Changing an antibody against YoeB

The target is the bacterial endoribonuclease YoeB: MKKVAFEPEAFEQLGEWGKEDKKVFKKILELIKDIQREPFSGIGKPEPLKYEFQGYWSRRITNEHRLVYKIEEDLLIILSCKYHYDL

The starting antibody Fv, with each chain numbered sequentially, is: VH: EVQLVESGGGLVKPGGSLRLSCAASGFYSRLPSWHWVRQAPGKGLEWVSSINALNNSPYYADSVKGRFTISRDNSGNSLFLQMNSLRVEDTAVYYCARDSWFFRGGEISSIISNWGQGTLVTVSS VL: QSVLTQTPSASGTPGQRVTISCSGSRSNSDPLGVYWFQQFPGAAPQLLIYRYDKRPSGVPARFSGSKSDTSASLAISGLRSEDEAHYYCAARDYPSHREVFGGGTKVTVL

This is the structural model for those sequences.
């Protein structure tokens, strides 16, 4: 089973979801478990990302929010678990 | 809020070398690319180099290929530009810049949004 | 590779509308659109518009962007003396992983 690593922002987002919306928090954990089972197929409409994010994948958390991740050897890296709009 | 602070600029003779640094502070995403952009006195912005922070792939403008090397430290908080074989036309203010990224409507993308104050490099006999 | 061309200057009096154009090939290499920077003398550039017509938080509504088939435009309505600056359009060329900047437009308030 792959170890899970969170980028610092993703870990902060997960904590925020735990306070703001328990259903979203549970969905993120469900998606992570499904990725550990089958990295590139399964629930949440897995899609590969392009351009600067090549090598990363997304799964739908909600209509707005995505779980963005990458698989490296024995590591599942979580890049983001929230709608990202920096601007 | 993220802040970018460049250092390492100065006066150097043609053929010399300088190493520029850019330190990031505050909360920031380690995604996806960092850039060096320069501006010669009285001129426009010129892209110099980028590094994709997700896979460490470097990219260079043709005018600097083989002479400049972009890198990051392992902590990810600093960006560097090693400049060798400097020429008079390399004289410019060098800005460190970083992407903001966004995810909207199923599309993920990134654009330059944050800039440092710049550090002046003068190449002169 | 894409080249972005801007006219070098534009001018207007206070209260007028000034439009800056940015032209070049972007049909196949620009899914993220054109973005615009404002640069005051002695200062770093600041993001003004992204994805052709989106304003970041804090940018006044009198700045607006638009696009046509082969060009993007920045409009400044209700021109003010503090709008005197250089304006750069930019785009990322995804096949080559390069940033492309226009040559800049100096806006002068008369």
């Amino acid at each position: 089973m792959k170890k899970v690593a969170f980028e610092p922002e993703a870990f902060e987002q997960l904590g925020e979801w735990g306070k703001e919306d328990k259903k979203v928090f549970k969905k993120i954990l469900e998606l992570i478990k499904d990725i550990q089972r089958e990295p590139f197929s399964g629930i949440g409409k897995p899609e590969p990302l392009k351009y600067e994010f090549q090598g990363y994948w997304s799964r739908r958390i909600t209509n707005e929010h995505r779980l963005v991740y990458k698989i490296e050897e024995d590591l599942l890296i979580i890049l983001s678990c929230k709608y990202h709009y920096d601007l | 809020e993220v802040q970018l602070v460049e250092s390492g600029g100065g006066l150097v003779k043609p053929g010399g070398s300088l190493r520029l640094s850019c330190a990031a502070s505050g909360f920031y995403s380690r995604l996806p690319s960092w850039h060096w952009v320069r501006q010669a006195p009285g001129k426009g912005l010129e892209w110099v180099s980028s590094i994709n922070a997700l896979n460490n792939s470097p990219y260079y403008a043709d005018s600097v290929k083989g002479r400049f090397t972009i890198s990051r430290d392992n902590s990810g908080n600093s960006l560097f530009l090693q400049m060798n074989s400097l020429r008079v036309e390399d004289t410019a203010v060098y800005y460190c810049a970083r992407d903001s990224w966004f995810f909207r409507g199923g599309e993920i993308s990134s654009i330059i949004s944050n800039w440092g104050q710049g550090t002046l490099v003068t190449v002169s006999s | 590779q894409s080249v972005l061309t801007q006219t070098p200057s534009a001018s207007g009096t206070p209260g007028q509308r000034v439009t800056i154009s940015c032209s070049g090939s972007r049909s196949n290499s620009d899914p993220l659109g054109v973005y615009w920077f404002q640069q005051f003398p002695g200062a770093a550039p600041q993001l003004l518009i992204y994805r052709y017509d989106k304003r970041p938080s804090g940018v006044p509504a009198r700045f607006s962007g638009s696009k046509s088939d082969t060009s993007a435009s920045l409009a400044i309505s209700g021109l003010r003396s503090e709008d005197e600056a250089h304006y750069y359009c930019a785009a990322r060329d995804y096949p080559s992983h390069r940033e492309v900047f226009g040559g800049g437009t100096k806006v002068t308030v008369l």

All structures and binding changes here are computer predictions, not laboratory measurements.

What does heavy S113W with light Y50F do? The pair is predicted to be tolerated, and the starting design remains the running best. The tryptophan reaches target Y85, but light F50 and heavy I111 both lose hold of target L87, so gains and losses may cancel.

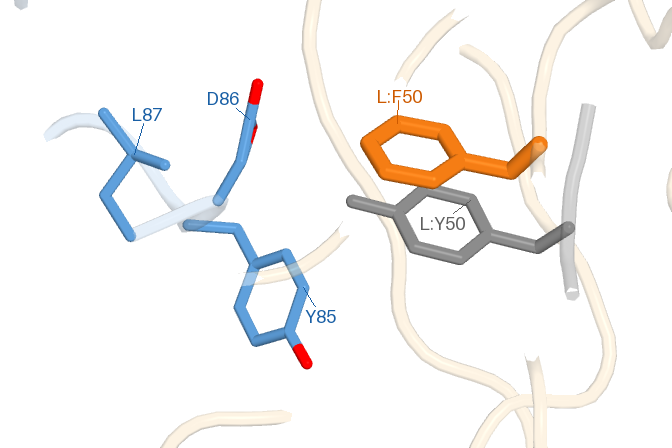
Light Y50F near target Y85, D86 and L87, with the old side chain gray, the new one orange and the target blue. Throughout, dashed lines are the polar contacts of just the one model drawn; the text follows the consensus of the predictions, so the two can differ.

How does heavy S100E/F102K with light Y50W fare? Predicted affinity is lower, and the mutant cannot be placed reliably. Heavy S100 had hydrogen-bonded to target D86, and all three original residues lay against target L87. A glutamate beside an aspartate and a lysine beside a leucine are both plausible mismatches.

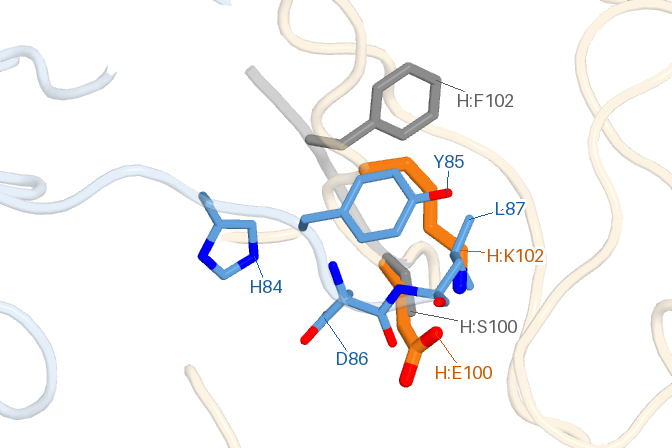
Heavy S100E/F102K, overlaid on the earlier pose, near target H84, Y85, D86 and L87.

What about heavy S110K alone? It is predicted to weaken binding greatly, leaving no dependable model of the complex. The serine only grazed target E52. Lysine might seem a natural partner for that glutamate, but there may be too little room for a long, charged side chain.

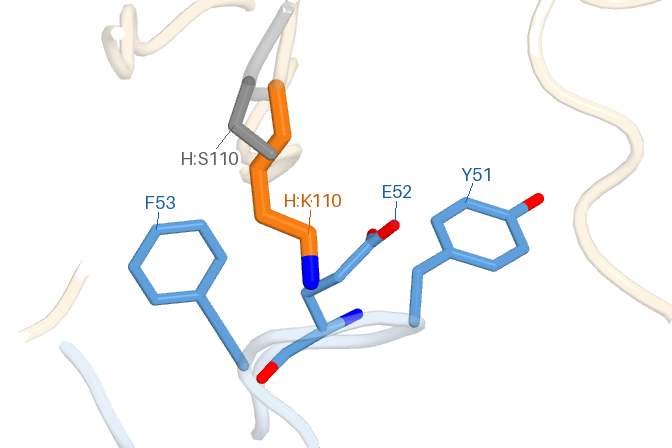
Heavy S110K, overlaid on the earlier pose, near target Y51, E52 and F53.

What follows from heavy I108V with light P56W/S57F? This mutant is predicted to be damaging, and its placement is uncertain. Heavy I108 had rested on target L49 and F53, while the two light residues only brushed target L87. Shortening a hydrophobic contact or crowding the edge with aromatic rings could be responsible.

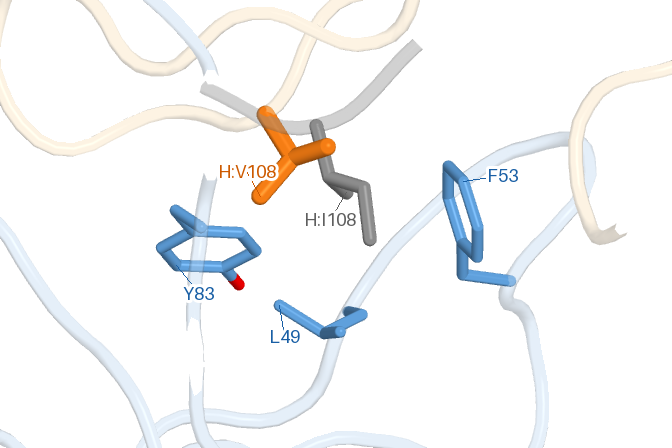
Heavy I108V near target L49, F53 and Y83.

How does heavy P32Y/E107Q compare? It is predicted to strengthen binding and becomes the running best. Heavy Y32 trades the proline's contact with target F53 for a hydrogen bond to target D86. Heavy E107 had no consistent partner, whereas glutamine hydrogen-bonds to target E47 and the backbone of P48 and K50, and lies along L49 and K50. An amide can donate hydrogen bonds where a carboxylate cannot, which probably suits this loop, though neither change is tried alone.

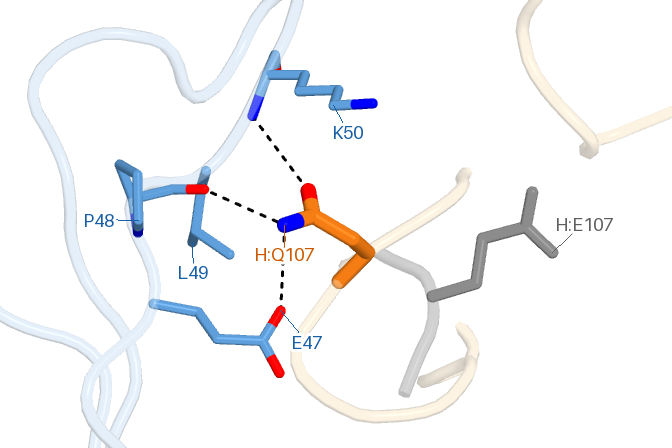
Heavy E107Q near target E47, P48, L49 and K50.

What happens on adding heavy S33I/F103W/S109M? Predicted affinity is higher, and all three are carried forward. Heavy I33 settles against target E52, which serine hardly reached, and heavy M109 makes a new contact with target Y51. Heavy W103 keeps the phenylalanine's contact with target R66 and exchanges Y83 for V68. Heavy R30 also gains a salt bridge to target E7, while heavy S100 loses its bond to target D86. Larger nonpolar side chains seem to fill the interface better, but the credit cannot be divided.

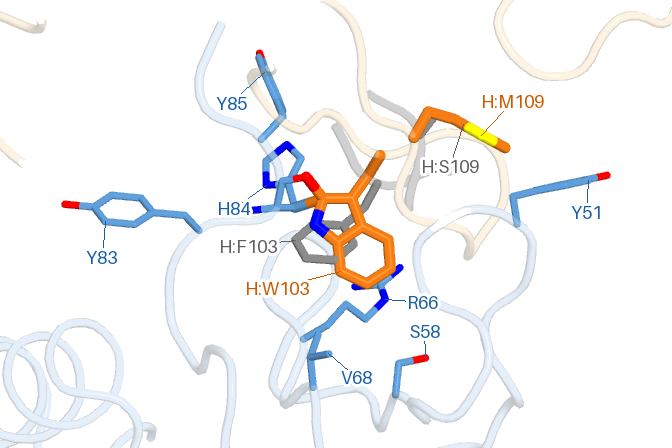
Heavy F103W/S109M near target Y51, S58, R66, V68, Y83, H84 and Y85.

What is the effect of heavy R30K? The change is predicted to be tolerated and is not kept. Lysine forms the same salt bridge to target E7, so either positive side chain appears to serve.

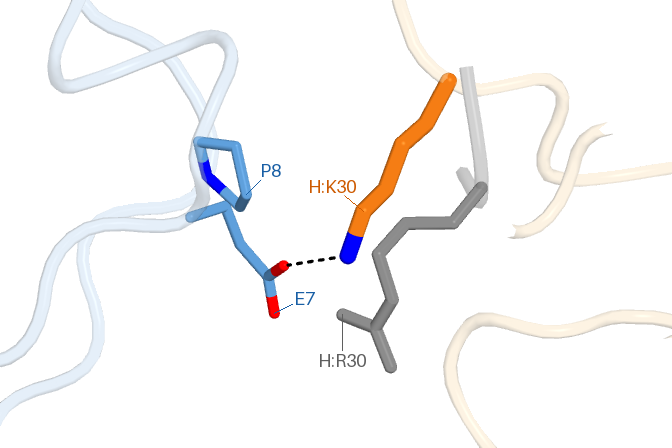
Heavy R30K near target E7 and P8, with the old binder overlaid on the new pose.

And heavy Y32T? Predicted affinity is about the same, so the tyrosine stays. By now it only skims target D86, and threonine has no lasting contact at all. Heavy S29 gains a hydrogen bond to target E9, and heavy W103 reaches target L49. The ring at heavy 32 appears dispensable in this design.

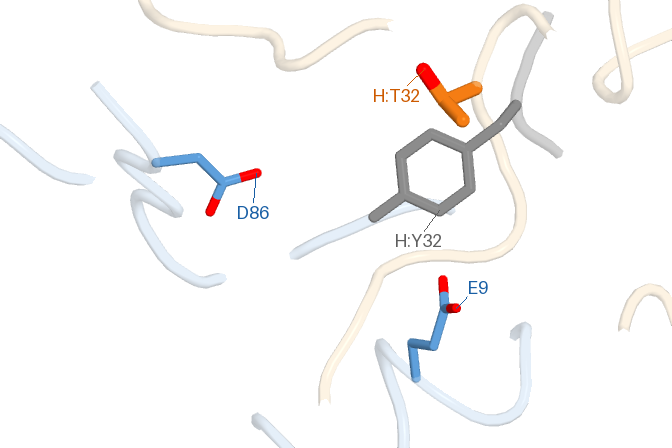
Heavy Y32T near target E9 and D86.

Where does heavy W103L with light R92I lead? Predicted affinity is far lower. Tryptophan covered target R66 and V68, but leucine scarcely reaches R66. Light I92 gives up the arginine's salt bridge to target E52, and the negative heavy D99 now sits close to that glutamate. Lost packing and an unbalanced charge may both contribute.

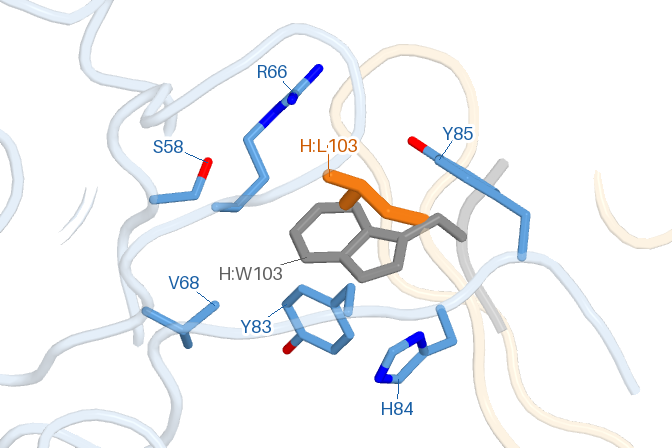
Heavy W103L near target S58, R66, V68, Y83, H84 and Y85.

What does heavy S110T do? It is predicted to be advantageous and joins the running best. Serine was at the fringe of target E52 and F53, while threonine, one methyl group larger, sits against F53. Further off, heavy S29 hydrogen-bonds to target E9, heavy Y32 meets target L79, and heavy R98 forms a salt bridge with target D86. Given the lysine result, this looks like a small space that rewards a modest addition.

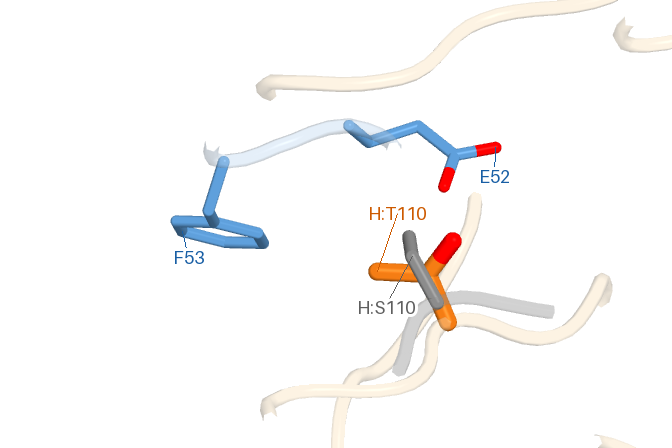
Heavy S110T near target E52 and F53.

How does heavy S29H/G106H/T110I fare? It is predicted to weaken binding. Heavy H29 abandons the hydrogen bond to target E9 and leans on P8, and heavy H106 adds contact with target E47. Heavy I110 still touches target F53, but the bridge from heavy R98 to target D86 disappears. The lost polar links may outweigh the added contact, and isoleucine cannot be blamed alone.

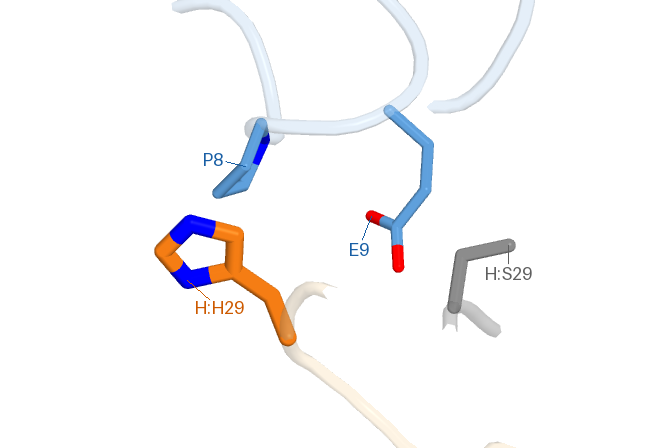
Heavy S29H near target P8 and E9, with the old binder overlaid on the new pose.

What about heavy R30S? Predicted affinity hardly moves, and arginine is retained. In the running best, the arginine now forms a salt bridge with target E9 and touches H84. Serine instead hydrogen-bonds to E9 through both side chain and backbone, while heavy S29 loses its own bond there. A positive charge thus seems optional at heavy 30.

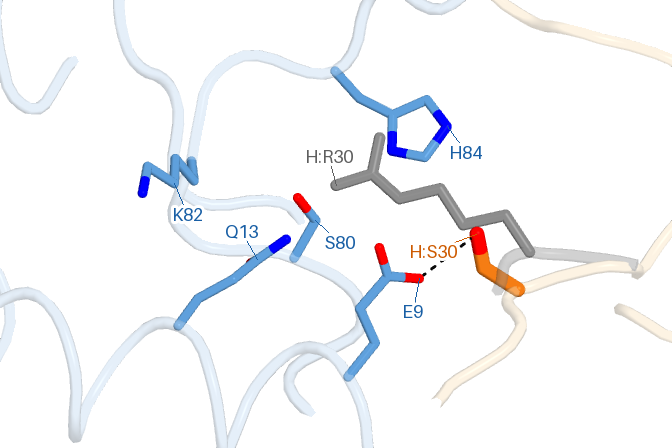
Heavy R30S near target E9, Q13, S80, K82 and H84.

What comes of heavy N52F/G106A/S113G? The mutant is predicted to be severely damaging. Heavy N52 hydrogen-bonded to the backbone of target E52, whereas phenylalanine can only rest against that residue. Heavy A106 stays peripheral, heavy G113 loses a faint contact with target L87, and heavy W103 comes away from target L49 and S58. The missing bond is one suspect, but removing one glycine and adding another could also reshape the long heavy CDR3 loop.

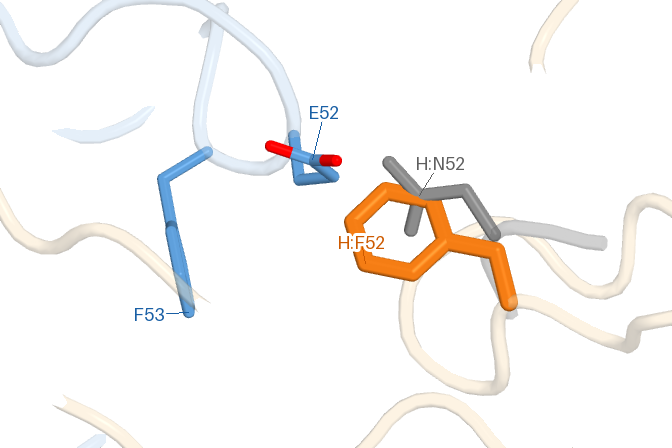
Heavy N52F near target E52 and F53.

How does heavy N52R do by itself? Predicted affinity is lower. Arginine replaces the backbone hydrogen bond with a salt bridge to target E52, while heavy R98 loses its bridge to target D86. Light R92 already pairs with E52, so another positive charge may add little. Both mutants at this position are consistent with a preference for the compact asparagine and its backbone bond.

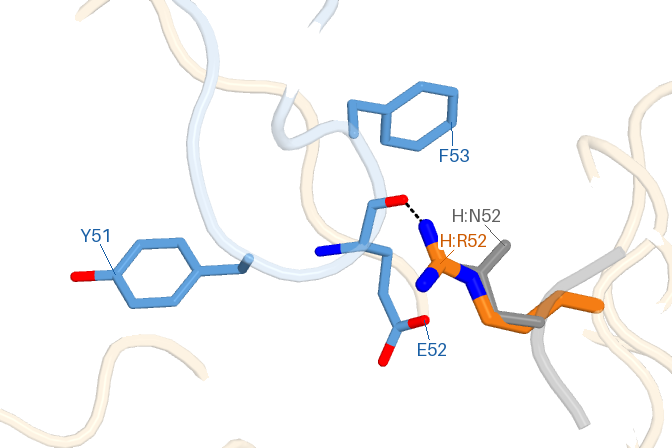
Heavy N52R near target Y51, E52 and F53.

What is the result of heavy S29D/S100T with light Y94L? The set is predicted to be tolerated and is not adopted. Heavy D29 puts a negative charge beside target E9 in place of a hydrogen bond. Heavy T100 still touches target L87 but no longer bonds to D86, and light L94 keeps target Y51 but loses E52. The contacts do not explain why these losses cost so little.

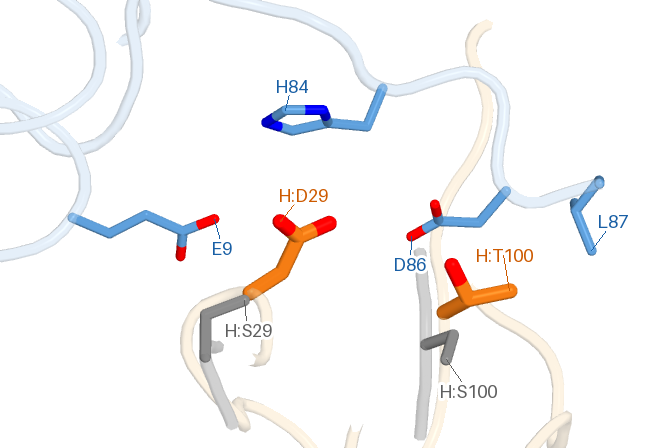
Heavy S29D/S100T near target E9, H84, D86 and L87.

What does heavy R30K/Q107M/I108N do? It is predicted to weaken binding sharply. The antibody shifts on the target, and heavy K30 pairs with target E7 instead of E9. Methionine cannot make the glutamine's hydrogen bonds to the backbone of target P48 and K50. Heavy N108 bonds to that loop instead, but gives up the isoleucine's contacts with target F53 and V68. Since R30K was tolerated earlier, reversing the polar and hydrophobic roles of heavy 107 and 108 is the likelier cause.

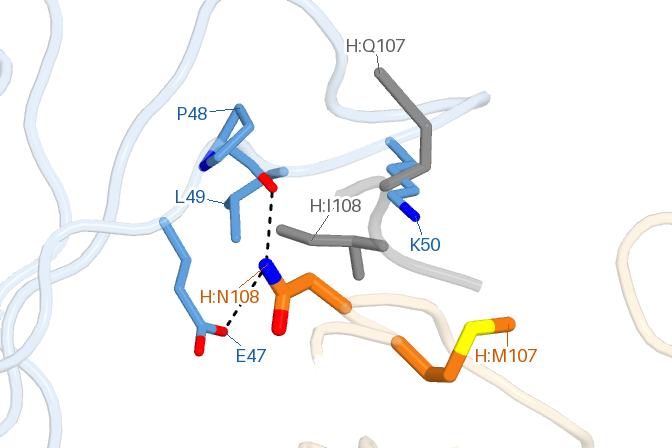
Heavy Q107M/I108N near target E47, P48, L49 and K50, with the old binder overlaid on the new pose.

How does heavy R30Y/F102L with light Y94R compare? Predicted affinity is much lower. Heavy Y30 touches target E9 without the salt bridge, heavy L102 moves from target L87 to D86, and heavy R98 loses its bridge to D86. Light R94 keeps contact with target Y51 and gains a salt bridge to E52, which evidently does not compensate. Losing the ring against L87 may matter, but no change is isolated.

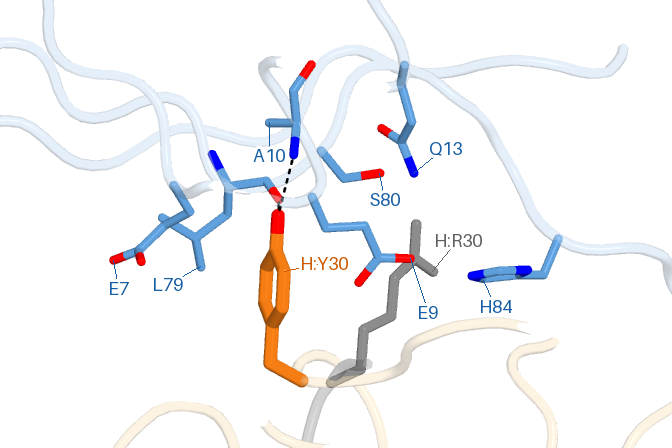
Heavy R30Y near target E7, E9, A10, Q13, L79, S80 and H84.

The best design overall carries heavy P32Y/S33I/F103W/E107Q/S109M/S110T with the light chain unchanged. It has a confidently modelled interface and far higher predicted affinity than the start: VH: EVQLVESGGGLVKPGGSLRLSCAASGFYSRLYIWHWVRQAPGKGLEWVSSINALNNSPYYADSVKGRFTISRDNSGNSLFLQMNSLRVEDTAVYYCARDSWFWRGGQIMTIISNWGQGTLVTVSS VL: QSVLTQTPSASGTPGQRVTISCSGSRSNSDPLGVYWFQQFPGAAPQLLIYRYDKRPSGVPARFSGSKSDTSASLAISGLRSEDEAHYYCAARDYPSHREVFGGGTKVTVL

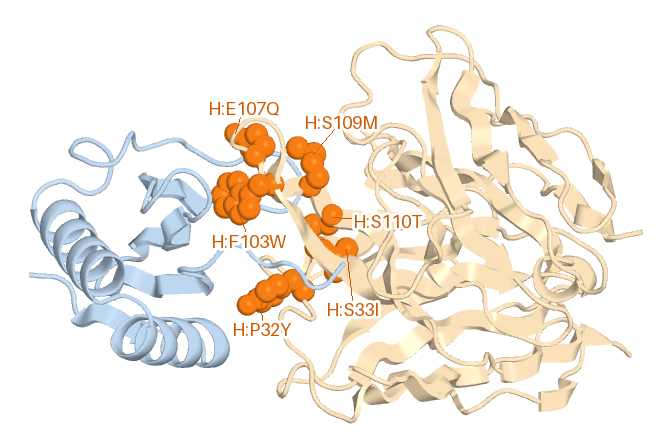
The whole final complex, with the target pale blue, the binder pale orange and changed side chains as orange spheres.

Against YoeB, the predictions favor a heavy CDR3 that covers the hydrophobic surface formed by target L49, F53 and V68. That means tryptophans at heavy 101 and 103, with the latter also spanning target R66, isoleucine at heavy 108 and a small threonine at heavy 110. Target Y51 takes nonpolar contact from heavy M109 and light P31 and Y94, and target L87 from heavy F102 and I111 and light Y50. Of the adopted changes, only heavy S110T is supported on its own.

Around this core, the predictions favor neutral amides that bond to the target's backbone: heavy Q107 at P48 and K50, and heavy N52 at E52. Arginines at light 92 and heavy 98 meet target E52 and D86, and the D86 bridge is missing in several mutants predicted to bind more weakly. Heavy 29, 30 and 32 look more forgiving. They argue against a long, charged side chain at heavy 110 or a bulky one at heavy 52 and, less certainly, against shrinking heavy 102, 103 or 108. Extra positive charges near target E52 bring no predicted gain in any mutant that adds one.